# Mutating a nanobody against a DUF3791 protein

An aspartate sits in the middle of an acidic helical stretch on our target, a DUF3791 domain-containing protein from Prevotellaceae. Tyrosines, asparagines and a few basic side chains lie around it.

Target sequence: MEKRHLEKLIRLPLDELKLAFAASCVEGIARKTGKHYSEVYERMSKVGAIENYILKNYDTLHTESNEYVLEDVEEYIQNRERSATC

Starting nanobody: DVQLQASGGGSVQAGGSLRLSCVASQNNFTKMRLGWYRQVPGSQRERVALIKGDKPSYAGSVEGRFTISRDNAKNSIYLQMNNLKPEDSAVYYCRALYLELYWGQGTQVTVSS

Structure prediction before any mutation:
Amino acid sequence: MEKRHLEKLIRLPLDELKLAFAASCVEGIARKTGKHYSEVYERMSKVGAIENYILKNYDTLHTESNEYVLEDVEEYIQNRERSATC
Amino acid sequence: DVQLQASGGGSVQAGGSLRLSCVASQNNFTKMRLGWYRQVPGSQRERVALIKGDKPSYAGSVEGRFTISRDNAKNSIYLQMNNLKPEDSAVYYCRALYLELYWGQGTQVTVSS
Repeated sequence: MEKRHLEKLIRLPLDELKLAFAASCVEGIARKTGKHYSEVYERMSKVGAIENYILKNYDTLHTESNEYVLEDVEEYIQNRERSATC
Repeated sequence: DVQLQASGGGSVQAGGSLRLSCVASQNNFTKMRLGWYRQVPGSQRERVALIKGDKPSYAGSVEGRFTISRDNAKNSIYLQMNNLKPEDSAVYYCRALYLELYWGQGTQVTVSS
């Protein structure tokens, strides 16, 4: 992976480790769902999953197993999507 | 908004047991991904146990010694901690994931030999 759109789109003052972790979450969901990473990123951005969940909670999330992190992030996305509809 | 109230901490000798409780003050308790974390000063919080629905999962360091459970009627989760070791000493926090990630205040567990 080169310096990608993802890094440029996340231009907040971020620790390099936090950026790498957020990218790994996008890639993990893309792999799990069979979707292209850009589609996953847009879905996550629509509900603020990167900034308001993944980065905000980095200290507890990055020490967890990959499987549990992806389940947490997917649950967050789904809950936000459901709450945005009637 | 979720409010979480953790209790049950205290001091115990190695080999002893404690039971932690956490009460959530919100509806949708059954939809929440709930769990226990712990933190030693100067370290990051680490996961101890999670429960979604009726399915628990545990950190390897506590598996076989700790049991997480839930009581939906009381909006509560519990952590039964058996065969406690000095390395289990920490502040224990409950947490809930629904629309946001919510943390309770900590309860101190101290295990001495």

All structures and binding effects here come from computation, not experiment. Numbering is sequential along each chain, rather than by antibody convention. Each mutant is built on, and compared with, the best design so far, called the template.

## R33K, L97W and Y98R

The starting nanobody has no reliable pose, so we cannot say what its R33 in CDR1, or L97 and Y98 in CDR3, touch. After R33K, L97W and Y98R, the binder is predicted to lose affinity. The pose stays uncertain, and no single mutation can be blamed.

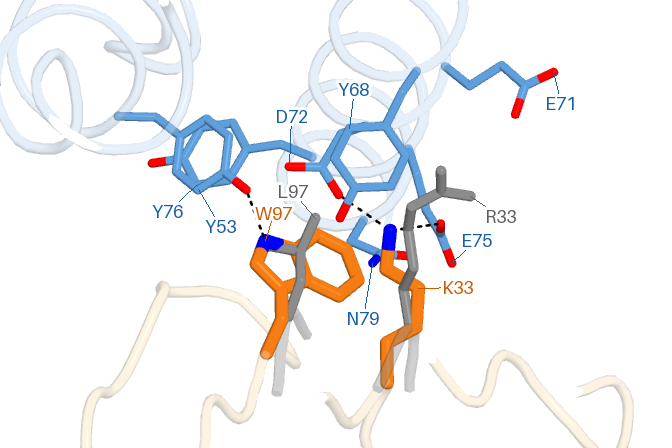
L97W and R33K near target Y53, D72 and E75, with old side chains gray, new ones orange and target residues blue. Throughout, dashed lines are the polar contacts of just the one model drawn; the text counts only contacts that most of the models share.

## Y98Q

Y98Q swaps the CDR3 ring, its contacts still unknown, for a flexible amide. Relative to the template, the modelled association is about the same. No trustworthy pose emerges, and we keep the starting sequence.

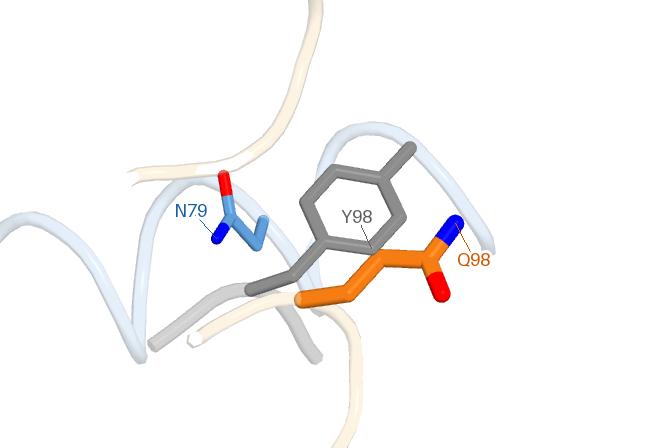
Y98Q near target N79.

## G53D

G53D puts a carboxylate on a CDR2 glycine with no assignable contacts. Here predicted binding goes up sharply, and this becomes the template. The complex now has a credible pose, yet binder D53 makes no consistent contact with the target. Replacing a flexible glycine may steady the loop, but the contacts do not explain the gain.

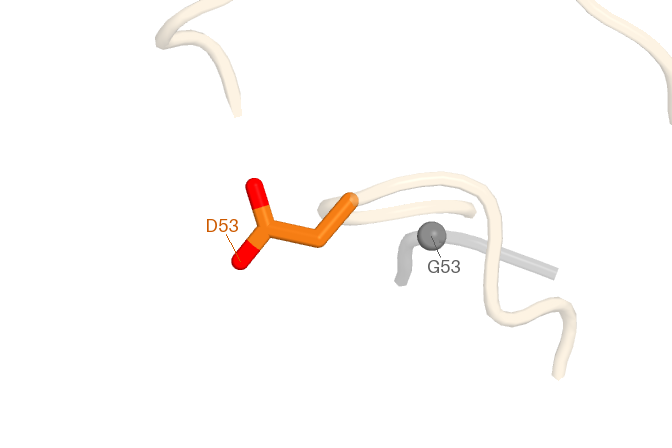
G53D, with no target residue close enough to draw.

## L99W

Binder L99 in CDR3 rests against target N79, R80 and S83, with a backbone hydrogen bond to R80. The L99W mutant is predicted to bind about as well, and the template stands. Tryptophan keeps the hydrogen bond and the S83 packing, suggesting that the backbone matters more here than side-chain shape.

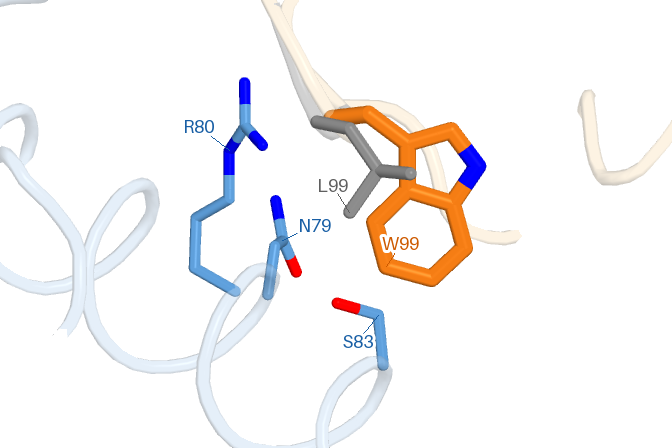
L99W beside target N79, R80 and S83.

## Y98H

Binder Y98 lies against target N79 and hydrogen-bonds to it through the backbone. After Y98H, the binder shows a computed gain in affinity, and we carry it forward. Histidine keeps the bond but loses the packing, while binder R33 gains packing against target E71 and D72. The benefit may therefore be indirect, through slightly different seating.

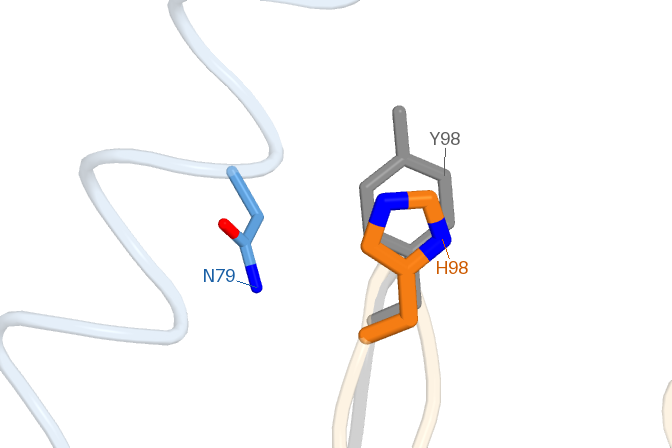
Y98H beside target N79.

## R33K

Binder R33 lies along target E71, D72 and E75, forming a salt bridge with D72. Relative to the template, R33K weakens the predicted association. Lysine preserves the bridge but not the packing, so in this background arginine's broad guanidinium group probably adds something beyond charge.

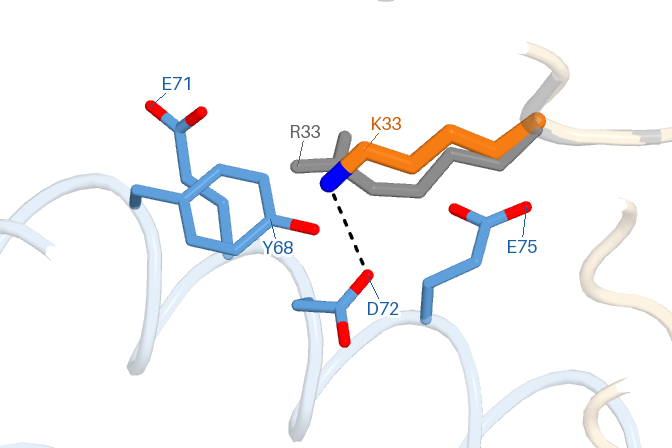
R33K beside target Y68, E71, D72 and E75.

## R33L, L50I and L97M

R33L removes the charge facing target D72. L50I alters a CDR2 leucine touching target Y68, and L97M one nestled against target Y53, E75 and Y76. Modelled binding goes down steeply, and the pose becomes unreliable. The lost charge is a plausible cause, though either leucine could contribute.

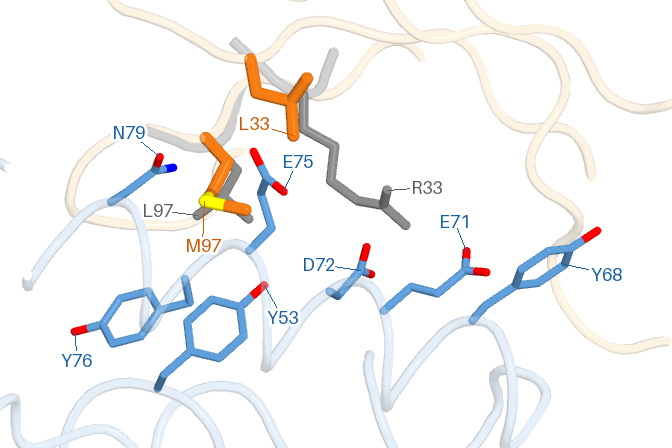
L97M and R33L near target Y53, D72, E75 and Y76.

## R95M, L97N and E100W

In CDR3, R95 pairs with target D72 and hydrogen-bonds to target Y53, L97 packs alongside, and E100 pairs with target R80. The R95M, L97N and E100W mutant is predicted to bind far worse, with no dependable pose. Complementary charges and a hydrophobic side chain vanish together, so their costs cannot be separated.

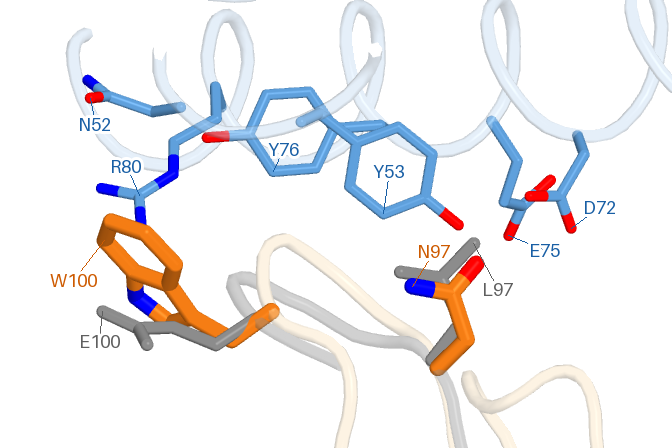
L97N and E100W, laid onto the template's pose, near target Y53, Y76 and R80.

## L97F

L97F alone offers an aromatic ring to target Y53, E75 and Y76, where the leucine sits. After this mutation, the binder suffers a large predicted loss in affinity and no longer docks convincingly. Phenylalanine is hydrophobic too, so the likely problem is its larger, flatter shape.

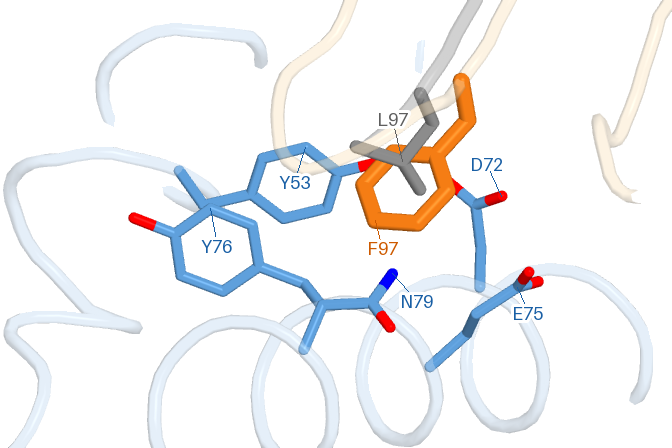
L97F among target Y53, E75 and Y76.

## L97R

The same leucine touches the acidic target E75, and L97R brings it a positive charge. Relative to the template, the computed association is much weaker, again without a clear pose. Any attraction is presumably outweighed by crowding a long, charged side chain between the target's tyrosines.

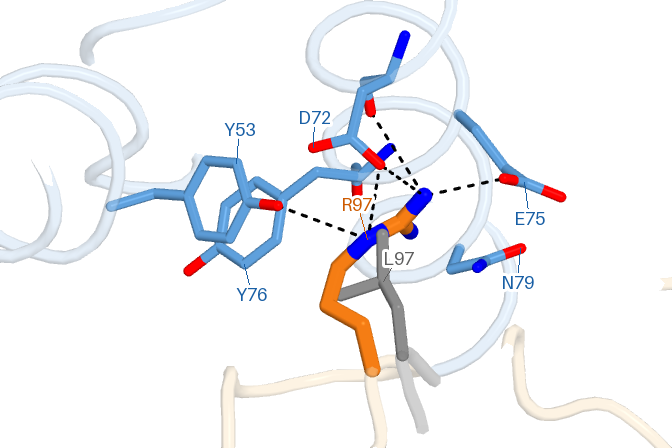
L97R near target Y53, D72, E75 and Y76.

## L101Y

Binder L101 in CDR3 leans on target Y53, and L101Y replaces it with a hydroxyl-bearing ring. Predicted binding drops heavily, and the pose is lost. Either the bulk or the polar tip could be responsible.

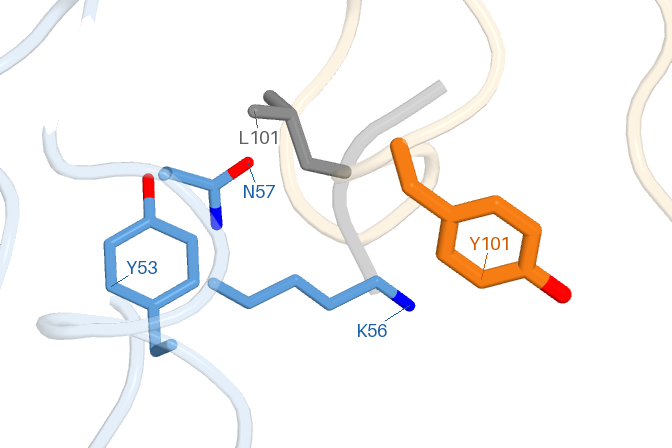
L101Y, laid onto the template's pose, near target Y53, K56 and N57.

## P56V, Y58L and H98Y

Binder P56 and Y58 in CDR2 have no stable target contacts, while H98 bonds through its backbone to target N79. The P56V, Y58L and H98Y mutant binds worse in the model. V56 makes no lasting contact and L58 only grazes target Y68. Y98 regains its N79 packing, while binder R33 stops packing against target D72. That may cost something, but the CDR2 mutations could too.

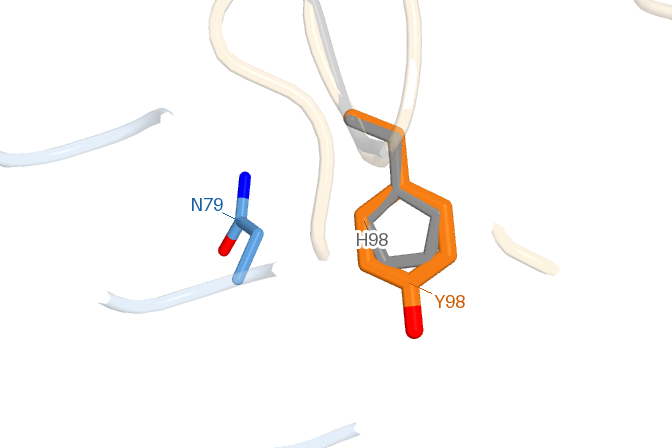
H98Y beside target N79.

## R33H

R33H puts a shorter, mostly neutral ring where arginine meets target E71, D72 and E75. Afterward, the binder shows a large predicted loss in affinity and has no settled pose. Histidine probably lacks the charge and reach to pair with D72.

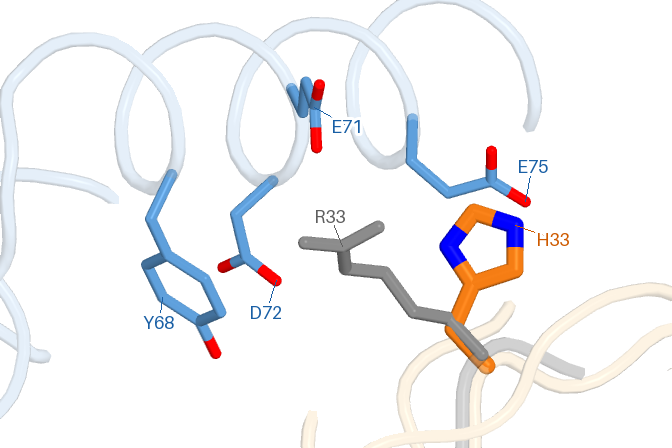
R33H, laid onto the template's pose, near target E71, D72 and E75.

## R33Y

R33Y presents a larger, uncharged ring to the acidic patch that the arginine covers. Relative to the template, it greatly weakens the modelled association, leaving the pose uncertain. Ring surface and a hydroxyl apparently cannot replace a salt bridge.

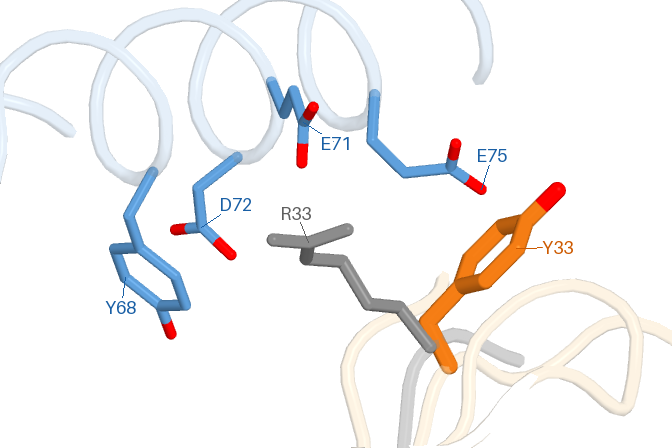
R33Y, laid onto the template's pose, near target E71, D72 and E75.

## L50W

L50W enlarges the CDR2 leucine that touches target Y68. Computed binding goes down sharply, although tryptophan still meets Y68. Binder Q44 trades target D59 for T63, and binder K52 and L101 gain packing on target E75 and N57, respectively. Binder R33 loses its packing on target D72, as does R47 on E64. The bulky ring may nudge the interface into a poorer fit.

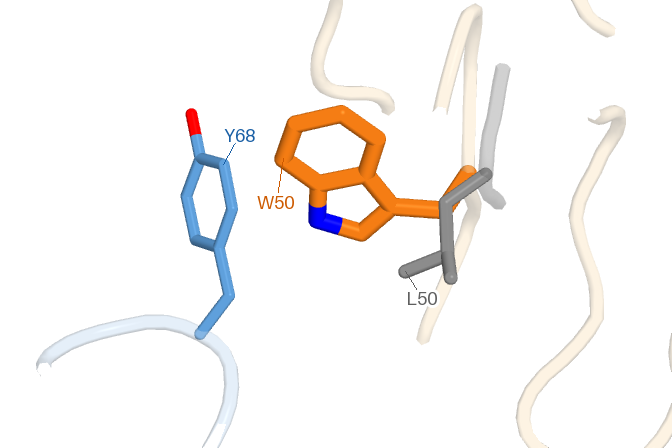
L50W beside target Y68.

## L101F

L101F sets a ring with no hydroxyl where leucine contacts target Y53. This mutant is predicted to bind much worse and yields no reliable pose. Since tyrosine fares similarly, ring size or shape is a likelier cause than polarity.

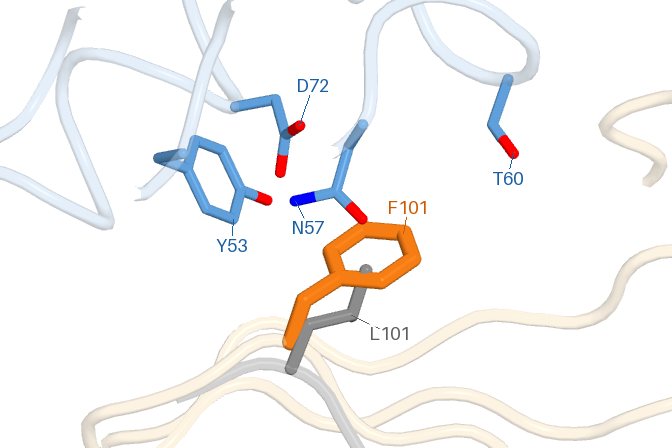
L101F near target Y53, N57, T60 and D72.

## R33Q, H98F and L99W

R33Q neutralizes the arginine paired with target D72, while H98F and L99W alter residues whose backbones bond to target N79 and R80. After these mutations, the binder shows a large predicted loss in affinity, and its pose shifts.

The backbone bonds survive, but Q33 merely brushes target D72 and E75, and binder Y37 loses its hydrogen bond to target Y68. New salt bridges, from binder R47 to D72 and E100 to K56, apparently do not compensate. L99W was tolerated earlier and uncharged residues at 33 have fared badly, which points toward R33Q without isolating it.

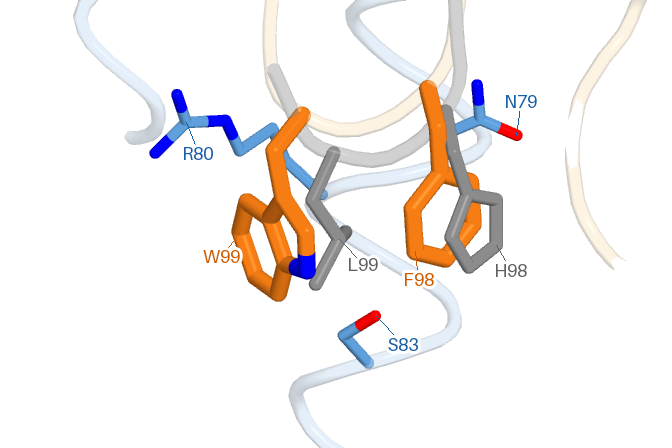
L99W and H98F beside target N79, R80 and S83.

## R33K, Y58F and H98Y

R33K keeps the charge facing target D72, Y58F removes a hydroxyl from a residue with no steady contact, and H98Y restores tyrosine beside target N79. Relative to the template, the combination strengthens the predicted association, and we keep it.

K33 holds the salt bridge, Y98 packs against N79 again, and F58 still makes no regular contact. Binder E100 gains a salt bridge to target K56, L101 reaches N57, and Q44 moves from D59 to T63. Binder R95 loses its hydrogen bond to target Y53, and R47 its packing on E64. Because R33K alone was unfavorable, the gain seems to depend on context, and no single mutation earns the credit.

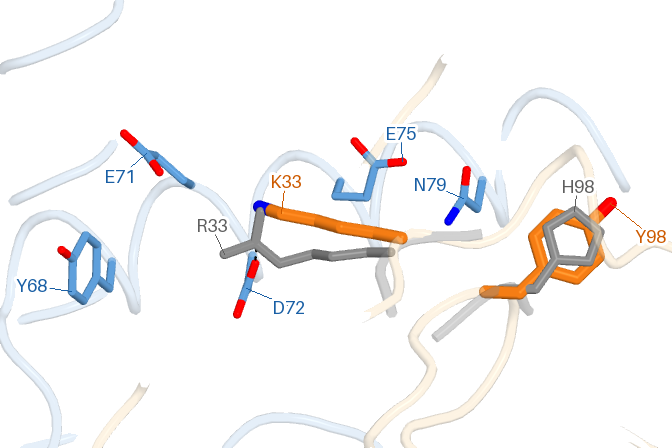
R33K and H98Y near target E71, D72, E75 and N79.

## The resulting design

That mutant is the best overall, differing from the start by R33K, G53D and Y58F. It is predicted to bind far better than the starting nanobody, with moderate confidence in the interface.

Final sequence: DVQLQASGGGSVQAGGSLRLSCVASQNNFTKMKLGWYRQVPGSQRERVALIKDDKPSFAGSVEGRFTISRDNAKNSIYLQMNNLKPEDSAVYYCRALYLELYWGQGTQVTVSS

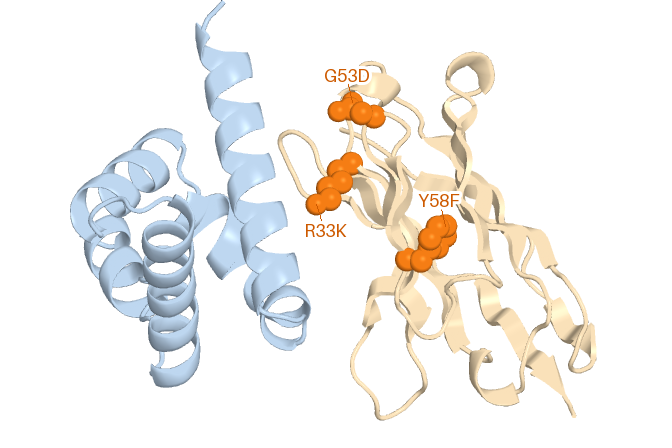
The whole complex, with the target pale blue, the binder pale orange and side chains that differ from the start as orange spheres.

## What this target wants

The predictions favor positive charge over the target's acidic patch. Binder K33, R47 and R95 converge on D72, R47 also pairs with E64, and K52 with E75. Position 33 wants lysine or arginine, depending on its surroundings. Binder E100 supplies the opposite charge for target K56 and R80.

Leucine is preferred at binder 97 and 101, both against target Y53. Positions 98 and 99 bond through the backbone to target N79 and R80 and allow more side-chain variety. Framework residues Y37, Q44 and W103 extend the interface over target E64, T63 and T60. Aspartate at binder 53 is favored over glycine, despite having no consistent contact.

The models argue against an uncharged residue at 33, aromatic rings at 97 or 101, arginine at 97 and tryptophan at 50.